# Substitutions in a nanobody designed against an Mrr-like domain protein

The target is the restriction system protein Mrr-like N-terminal domain-containing protein from Alphaproteobacteria.

Target sequence: MALRDDLVPIVRDGLKALGGSATIKELAKHIYIHHEKALKASGDDYYIWQYEMRWAAQQLVDRGELTKKPRGTWRLL

Starting nanobody, numbered sequentially along the chain: QVQLQESGGGLVQPGGSLRLSCAASGSISSIYSMGWYRQPPGKQREWVATITKSGVIFYADSVKGRFAISRDNAKNTVYLQMNDLKPEDTAVYYCNAYLRRRDSWGQGTQVTVSS

Predicted starting complex, target first:
Amino acid sequence: MALRDDLVPIVRDGLKALGGSATIKELAKHIYIHHEKALKASGDDYYIWQYEMRWAAQQLVDRGELTKKPRGTWRLL
Amino acid sequence: QVQLQESGGGLVQPGGSLRLSCAASGSISSIYSMGWYRQPPGKQREWVATITKSGVIFYADSVKGRFAISRDNAKNTVYLQMNDLKPEDTAVYYCNAYLRRRDSWGQGTQVTVSS
């Protein structure tokens, strides 16, 4: 199952498309609008895809590529 | 280690098309995604398009509807089909591989759109 792995570049590139930072809600909306088909194709992981998105964001934080500050906003470094 | 080799750049008139290729070799199983960036003259490198390991695709707004990214898994090659090219598309185009810890970059290929 690769949804969470795909979401790592999806979160990064989604934030780039939104100008480098976005609220969590705005990023989730962007990802859903542009990737709904891929999310639904992940099967049962579709129902938890926003948890998988948050896990992906933490991978980017661990790489030093993202900050979650201030709370509620993710920003590329 | 992942090595990337770009090809397909050149000089084209406005409204024309080019197809860029990027062949990946080495530790390709570690790649999350591949993509294209570009660096216009006198500007910073900017993102263009991404294709993930499972085939999910993203585009920058400036190229949507004109550029198409694709992949041939048998050849480990990613393509960028660039249609309806405009002078502002002039840049060095770089292939990128996004790995777990770092990025890998190609050498770049020049695309010039000039009337």

All structures and binding effects described here are computed predictions, not laboratory measurements.

1. I57W, in CDR2, improves predicted binding and becomes the baseline. Ile57 only grazes the target's His35, whereas Trp57 rests against that helix residue and hydrogen bonds to it through the backbone. The broad indole ring may help settle this stretch of CDR2 against the histidine. The gain comes even though the binder's Trp47 loses its contact with target Asp13, and its Tyr98 loses contact with target Val8.

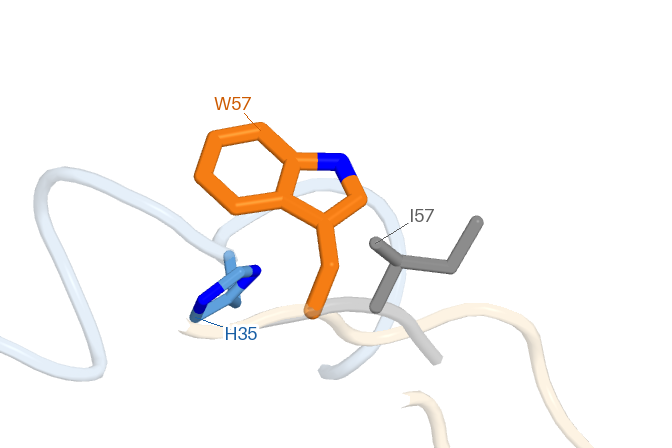
I57W beside target His35, with the old side chain in gray, the new one in orange and the target in blue. Throughout, dashed lines are the polar contacts of just the one model drawn; a bond that most other predictions lack is treated as absent in the text.

2. Y98K, in CDR3, makes the modelled interaction much weaker. Tyr98 lies against the target's Pro9, Arg12, Arg63 and Glu65, with hydrogen bonds to Arg63 and Glu65. The lysine variant cannot be placed reliably on the target, so its contacts are unknown. A likely explanation is that it gives up both the ring and the hydroxyl while bringing a positive charge close to the arginines. Tyr98 stays.

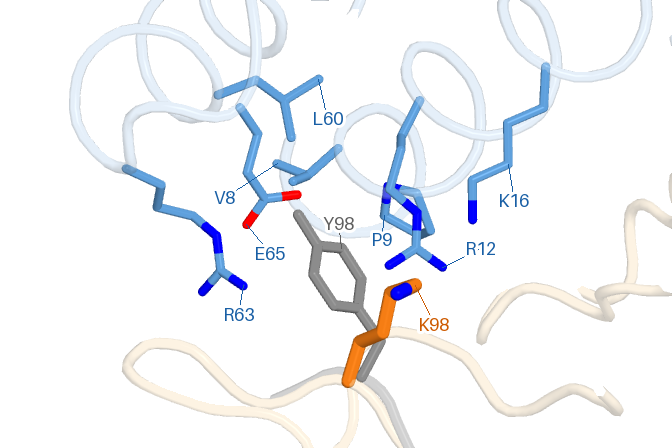
Y98K laid onto the baseline pose, with target residues including Pro9, Arg12, Arg63 and Glu65.

3. With R102K, in CDR3, predicted binding is essentially unchanged, and the baseline keeps arginine. Either side chain makes only glancing contact with the target's Arg63. Both are long, flexible and positive, so the exchange probably alters little at this edge of the interface.

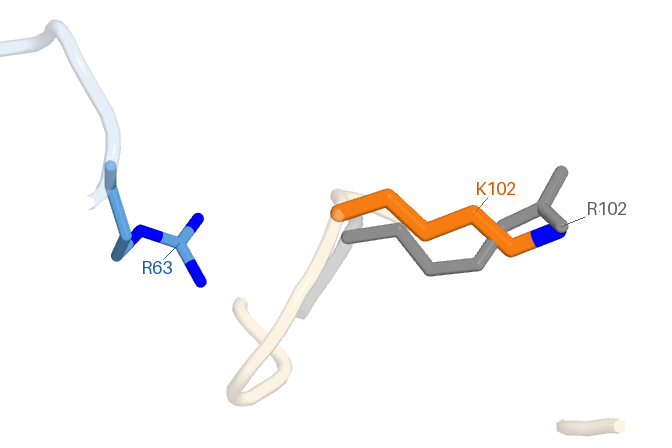
R102K shown with target Arg63.

4. The CDR2 variant V56H is expected to be a much weaker binder and is dropped. Val56 fits against the target's Ile10 and His35, while the histidine variant has no dependable binding geometry. A larger, more polar ring may be a poor match for a spot that a compact aliphatic side chain fills next to an isoleucine.

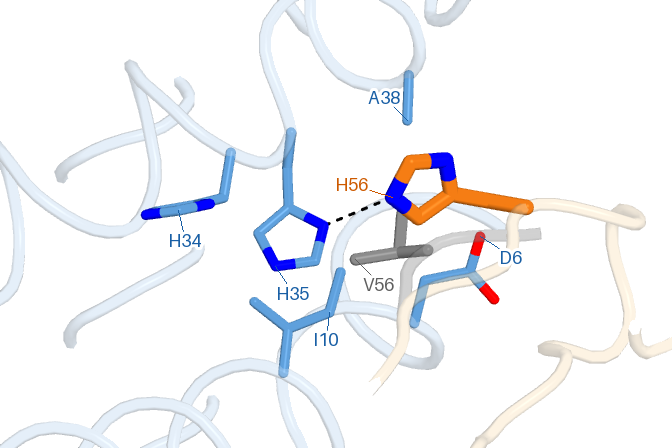
V56H among target Asp6, Ile10, His34, His35 and Ala38.

5. T52I and F58W, made together in CDR2, reduce predicted binding. In the baseline, Thr52 sits against target Pro9, and Phe58 covers target Ile10, Asp13, Gly14 and His35. How the variant docks is uncertain. Isoleucine removes a hydroxyl and tryptophan adds bulk where the fit may already be close, but the loss cannot be assigned to either substitution. Neither is kept.

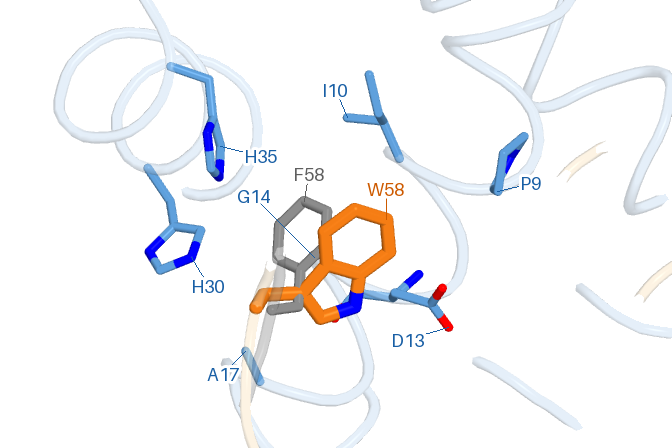
F58W laid onto the baseline pose, with target residues including Ile10, Asp13, Gly14 and His35.

6. W57T, in CDR2, is far inferior by the score, so Trp57 remains. The tryptophan provides packing and a backbone hydrogen bond at target His35, and with threonine no trustworthy complex emerges. Threonine has the same backbone groups available, which suggests that the large side chain is what supports this contact.

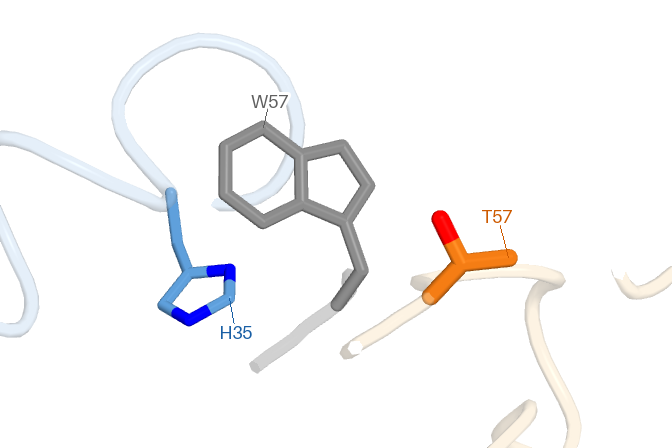
W57T shown with target His35.

7. After S54D, in CDR2, the modelled interaction gets weaker and the baseline stands. The hydroxyl of Ser54 hydrogen bonds to the target's Asp6. The variant's placement is unresolved, but the chemistry offers a plausible reason: a charged aspartate cannot donate that bond, and it would set one carboxylate against another.

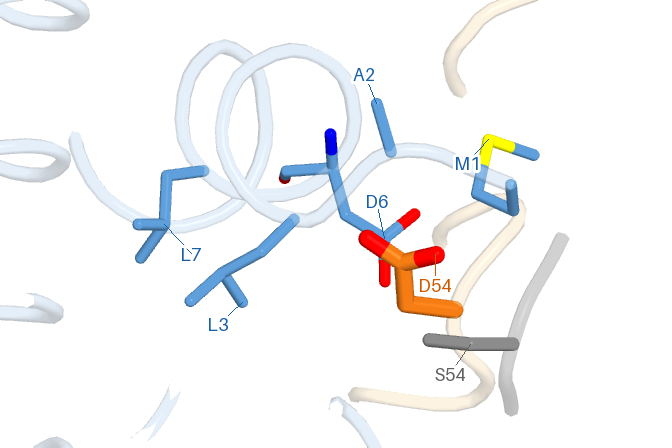
S54D laid onto the baseline pose, near target Met1, Ala2, Leu3, Asp6 and Leu7.

8. Y59N, at the end of CDR2, reduces predicted binding and is not carried forward. Tyr59 merely brushes the target's Ala17, and the asparagine variant yields no reliable arrangement to compare. So faint a contact does not explain the loss. The tyrosine might instead support the nanobody's own structure next to its Trp57 and Phe58.

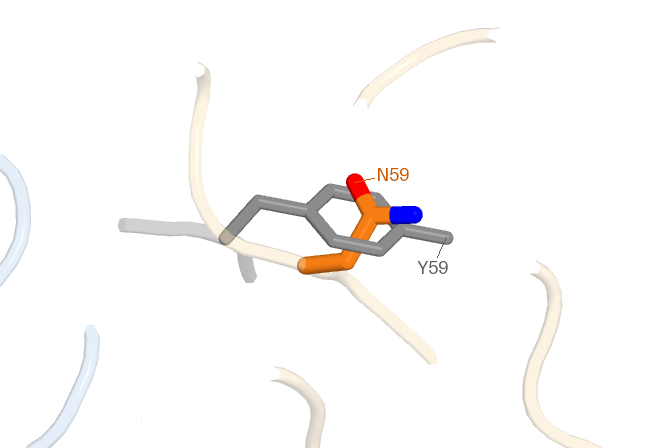
Y59N, with no target residue near enough to be drawn.

9. Combining F58A in CDR2 with Y98D in CDR3 gives what is expected to be a much weaker binder, and both are discarded. The pair removes the ring that covers target Ile10, Asp13, Gly14 and His35 along with the ring that meets target Pro9, Arg12, Arg63 and Glu65. No convincing binding mode remains. Aspartate could in principle pair with the target's arginines, but it is short and might also be repelled by Glu65. Lost aromatic surface is a reasonable explanation, although each substitution's share is unknown.

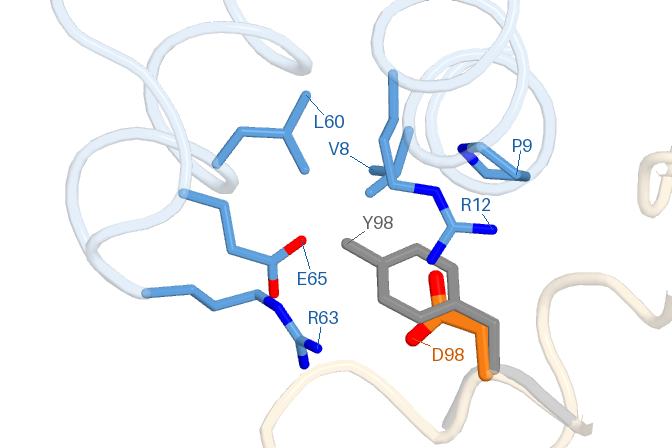
Y98D laid onto the baseline pose, with target Val8, Pro9, Arg12, Leu60, Arg63 and Glu65.

10. L99F, in CDR3, is inferior by the score, and leucine is retained. Leu99 hydrogen bonds to the target's Arg63 through its backbone, while the contacts of Phe99 cannot be read with confidence. Since phenylalanine could form the same bond, the effect may be indirect, with the bulkier side chain shifting the loop that presents it.

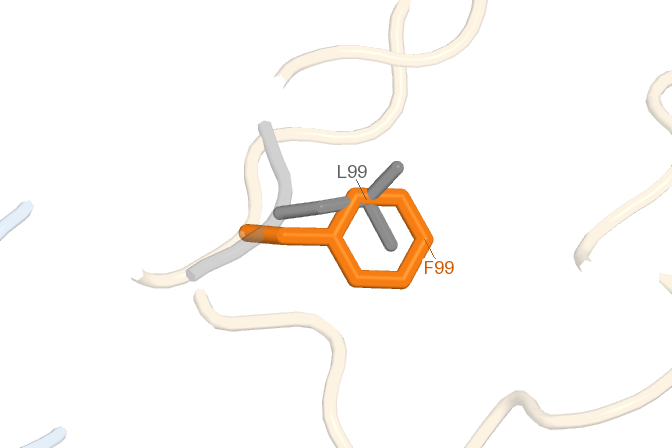
L99F, with no target residue within drawing distance.

11. R102G, in CDR3, makes the modelled interaction much stronger, and this design becomes the baseline. Gly102 only skims the target's Arg63, just as Arg102 does, so the contacts do not account for the gain. Removing a positive charge near a target arginine may relieve repulsion, which would fit the neutral result with lysine in trial 3. Glycine also permits backbone angles that other residues disfavor and could let the loop relax.

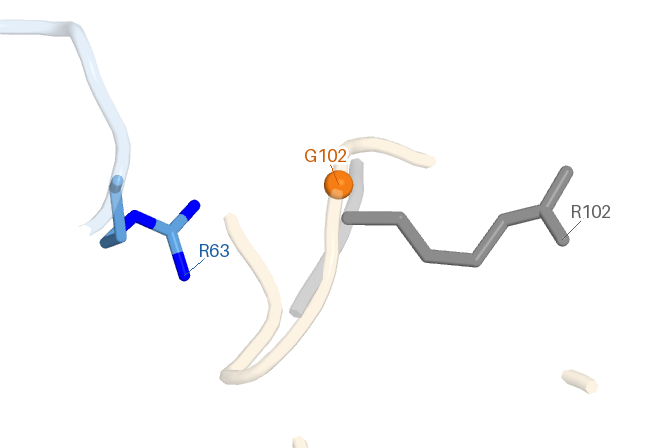
R102G shown with target Arg63.

12. V56I, in CDR2, leaves predicted binding about where it was, so valine stays. Isoleucine preserves the contacts with target Ile10 and His35 and also reaches target Ala38, while the binder's Phe58 picks up target His30. These additions bring no clear benefit. Taken with trial 4, the result suggests that aliphatic character matters more here than extra reach.

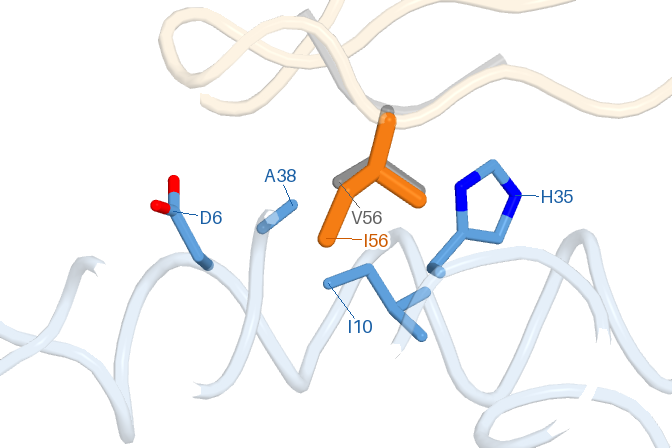
V56I among target Asp6, Ile10, His35 and Ala38.

13. With W57S and F58L together in CDR2, predicted binding is sharply reduced and the baseline holds. Ser57 hardly reaches target His35, and the backbone hydrogen bond is gone. Leu58 still meets target Ile10, Asp13 and His35 but no longer covers Gly14. Elsewhere, the binder's Asp103 gains a salt bridge to target Arg63 while coming close to the like-charged Glu65. Trial 6 makes the loss of tryptophan a plausible contributor, but the leucine's own effect is not isolated.

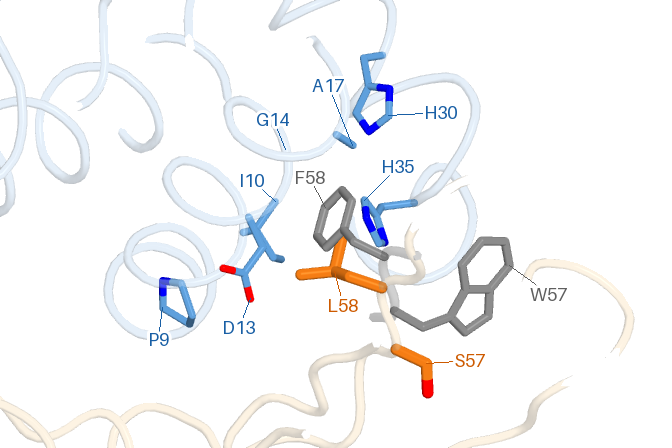
W57S and F58L, with target residues including Ile10, Asp13, Gly14 and His35.

14. The CDR2 substitution W57P is far inferior by the score and is set aside. Trp57's packing and backbone hydrogen bond at target His35 give way to an ill-defined complex. Proline lacks an amide hydrogen and restricts the backbone, which may add to the cost of losing the indole.

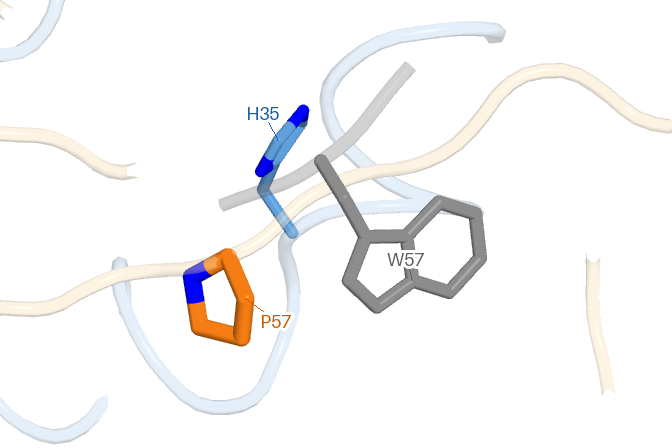
W57P shown with target His35.

15. G102S, in CDR3, weakens the modelled interaction, so glycine is kept. Both residues make only marginal contact with target Arg63, leaving no visible cause at the interface. Because serine is also uncharged, charge removal is probably not the whole explanation for trial 11. Glycine's flexibility or minimal size seems to count as well.

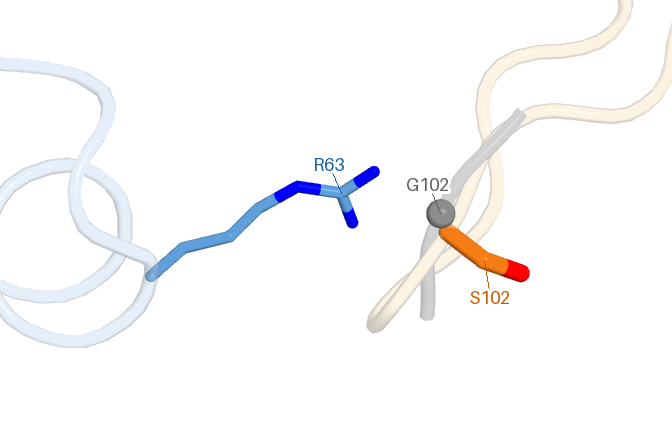
G102S shown with target Arg63.

16. I28V in CDR1 and D103E in CDR3 together improve predicted binding, and both enter the baseline. Binder position 28 has no consistent contact with the target before or after, and either acid at 103 only grazes target Arg12. The visible difference lies elsewhere, as the binder's Phe58 now also meets target Ala17 and His30. A small adjustment in how the nanobody sits could be responsible, but neither substitution can be credited alone.

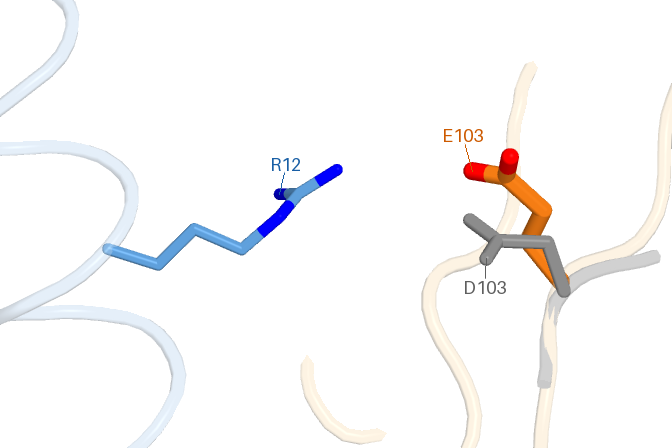
D103E shown with target Arg12.

The best design overall carries I28V, I57W, R102G and D103E. It is expected to be a much stronger binder than the starting nanobody, and its interface is modelled with confidence.

Final sequence: QVQLQESGGGLVQPGGSLRLSCAASGSVSSIYSMGWYRQPPGKQREWVATITKSGVWFYADSVKGRFAISRDNAKNTVYLQMNDLKPEDTAVYYCNAYLRRGESWGQGTQVTVSS

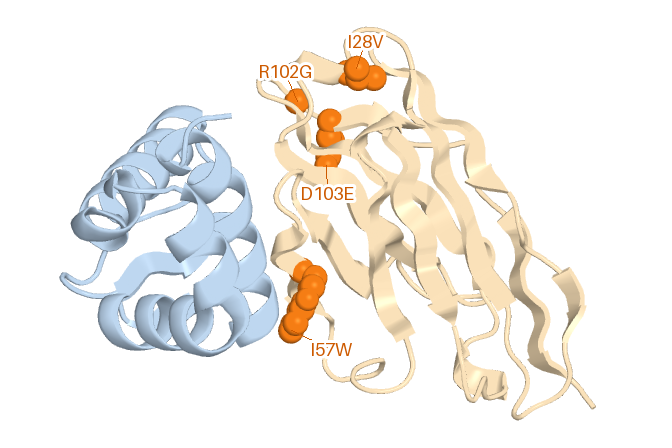
The whole final complex, with the target in pale blue, the binder in pale orange and the side chains changed by I28V, I57W, R102G and D103E as orange spheres.

Against this target, the predictions favor a CDR2 that lays nonpolar side chains across the helices bearing Ile10 and His35. That means valine or isoleucine at binder position 56, tryptophan at 57 and phenylalanine at 58, although 58 is only ever varied alongside another position. Small hydroxyl residues complement the nearby acids, with binder Ser54 bonding to target Asp6 and binder Thr50 to target Asp13. The binder's Tyr32, Ser33 and Thr52 gather around target Pro9. In the framework, Tyr37 bonds to target Arg12 and Lys16, and Trp47 lies against target Lys16 and Ala17. Of these supporting positions, only 54 is tested on its own.

In CDR3, the predictions favor tyrosine at 98, combining packing with hydrogen bonds to target Arg63 and Glu65. The binder's Leu99 and Arg100 hold that same arginine through their backbones, and Arg100 also forms a salt bridge with target Asp5 in the final model. Glycine is the preferred residue among those tried at 102, and Val28 and Glu103 are favored as a pair. The modelling argues against shrinking Trp57, putting histidine at 56, facing target Asp6 with an acid at 54, or trading Tyr98 for a charged residue. It also advises care with the binder's Tyr59 and Leu99, where substitutions reduce predicted binding even though the side chains have little direct contact with the target.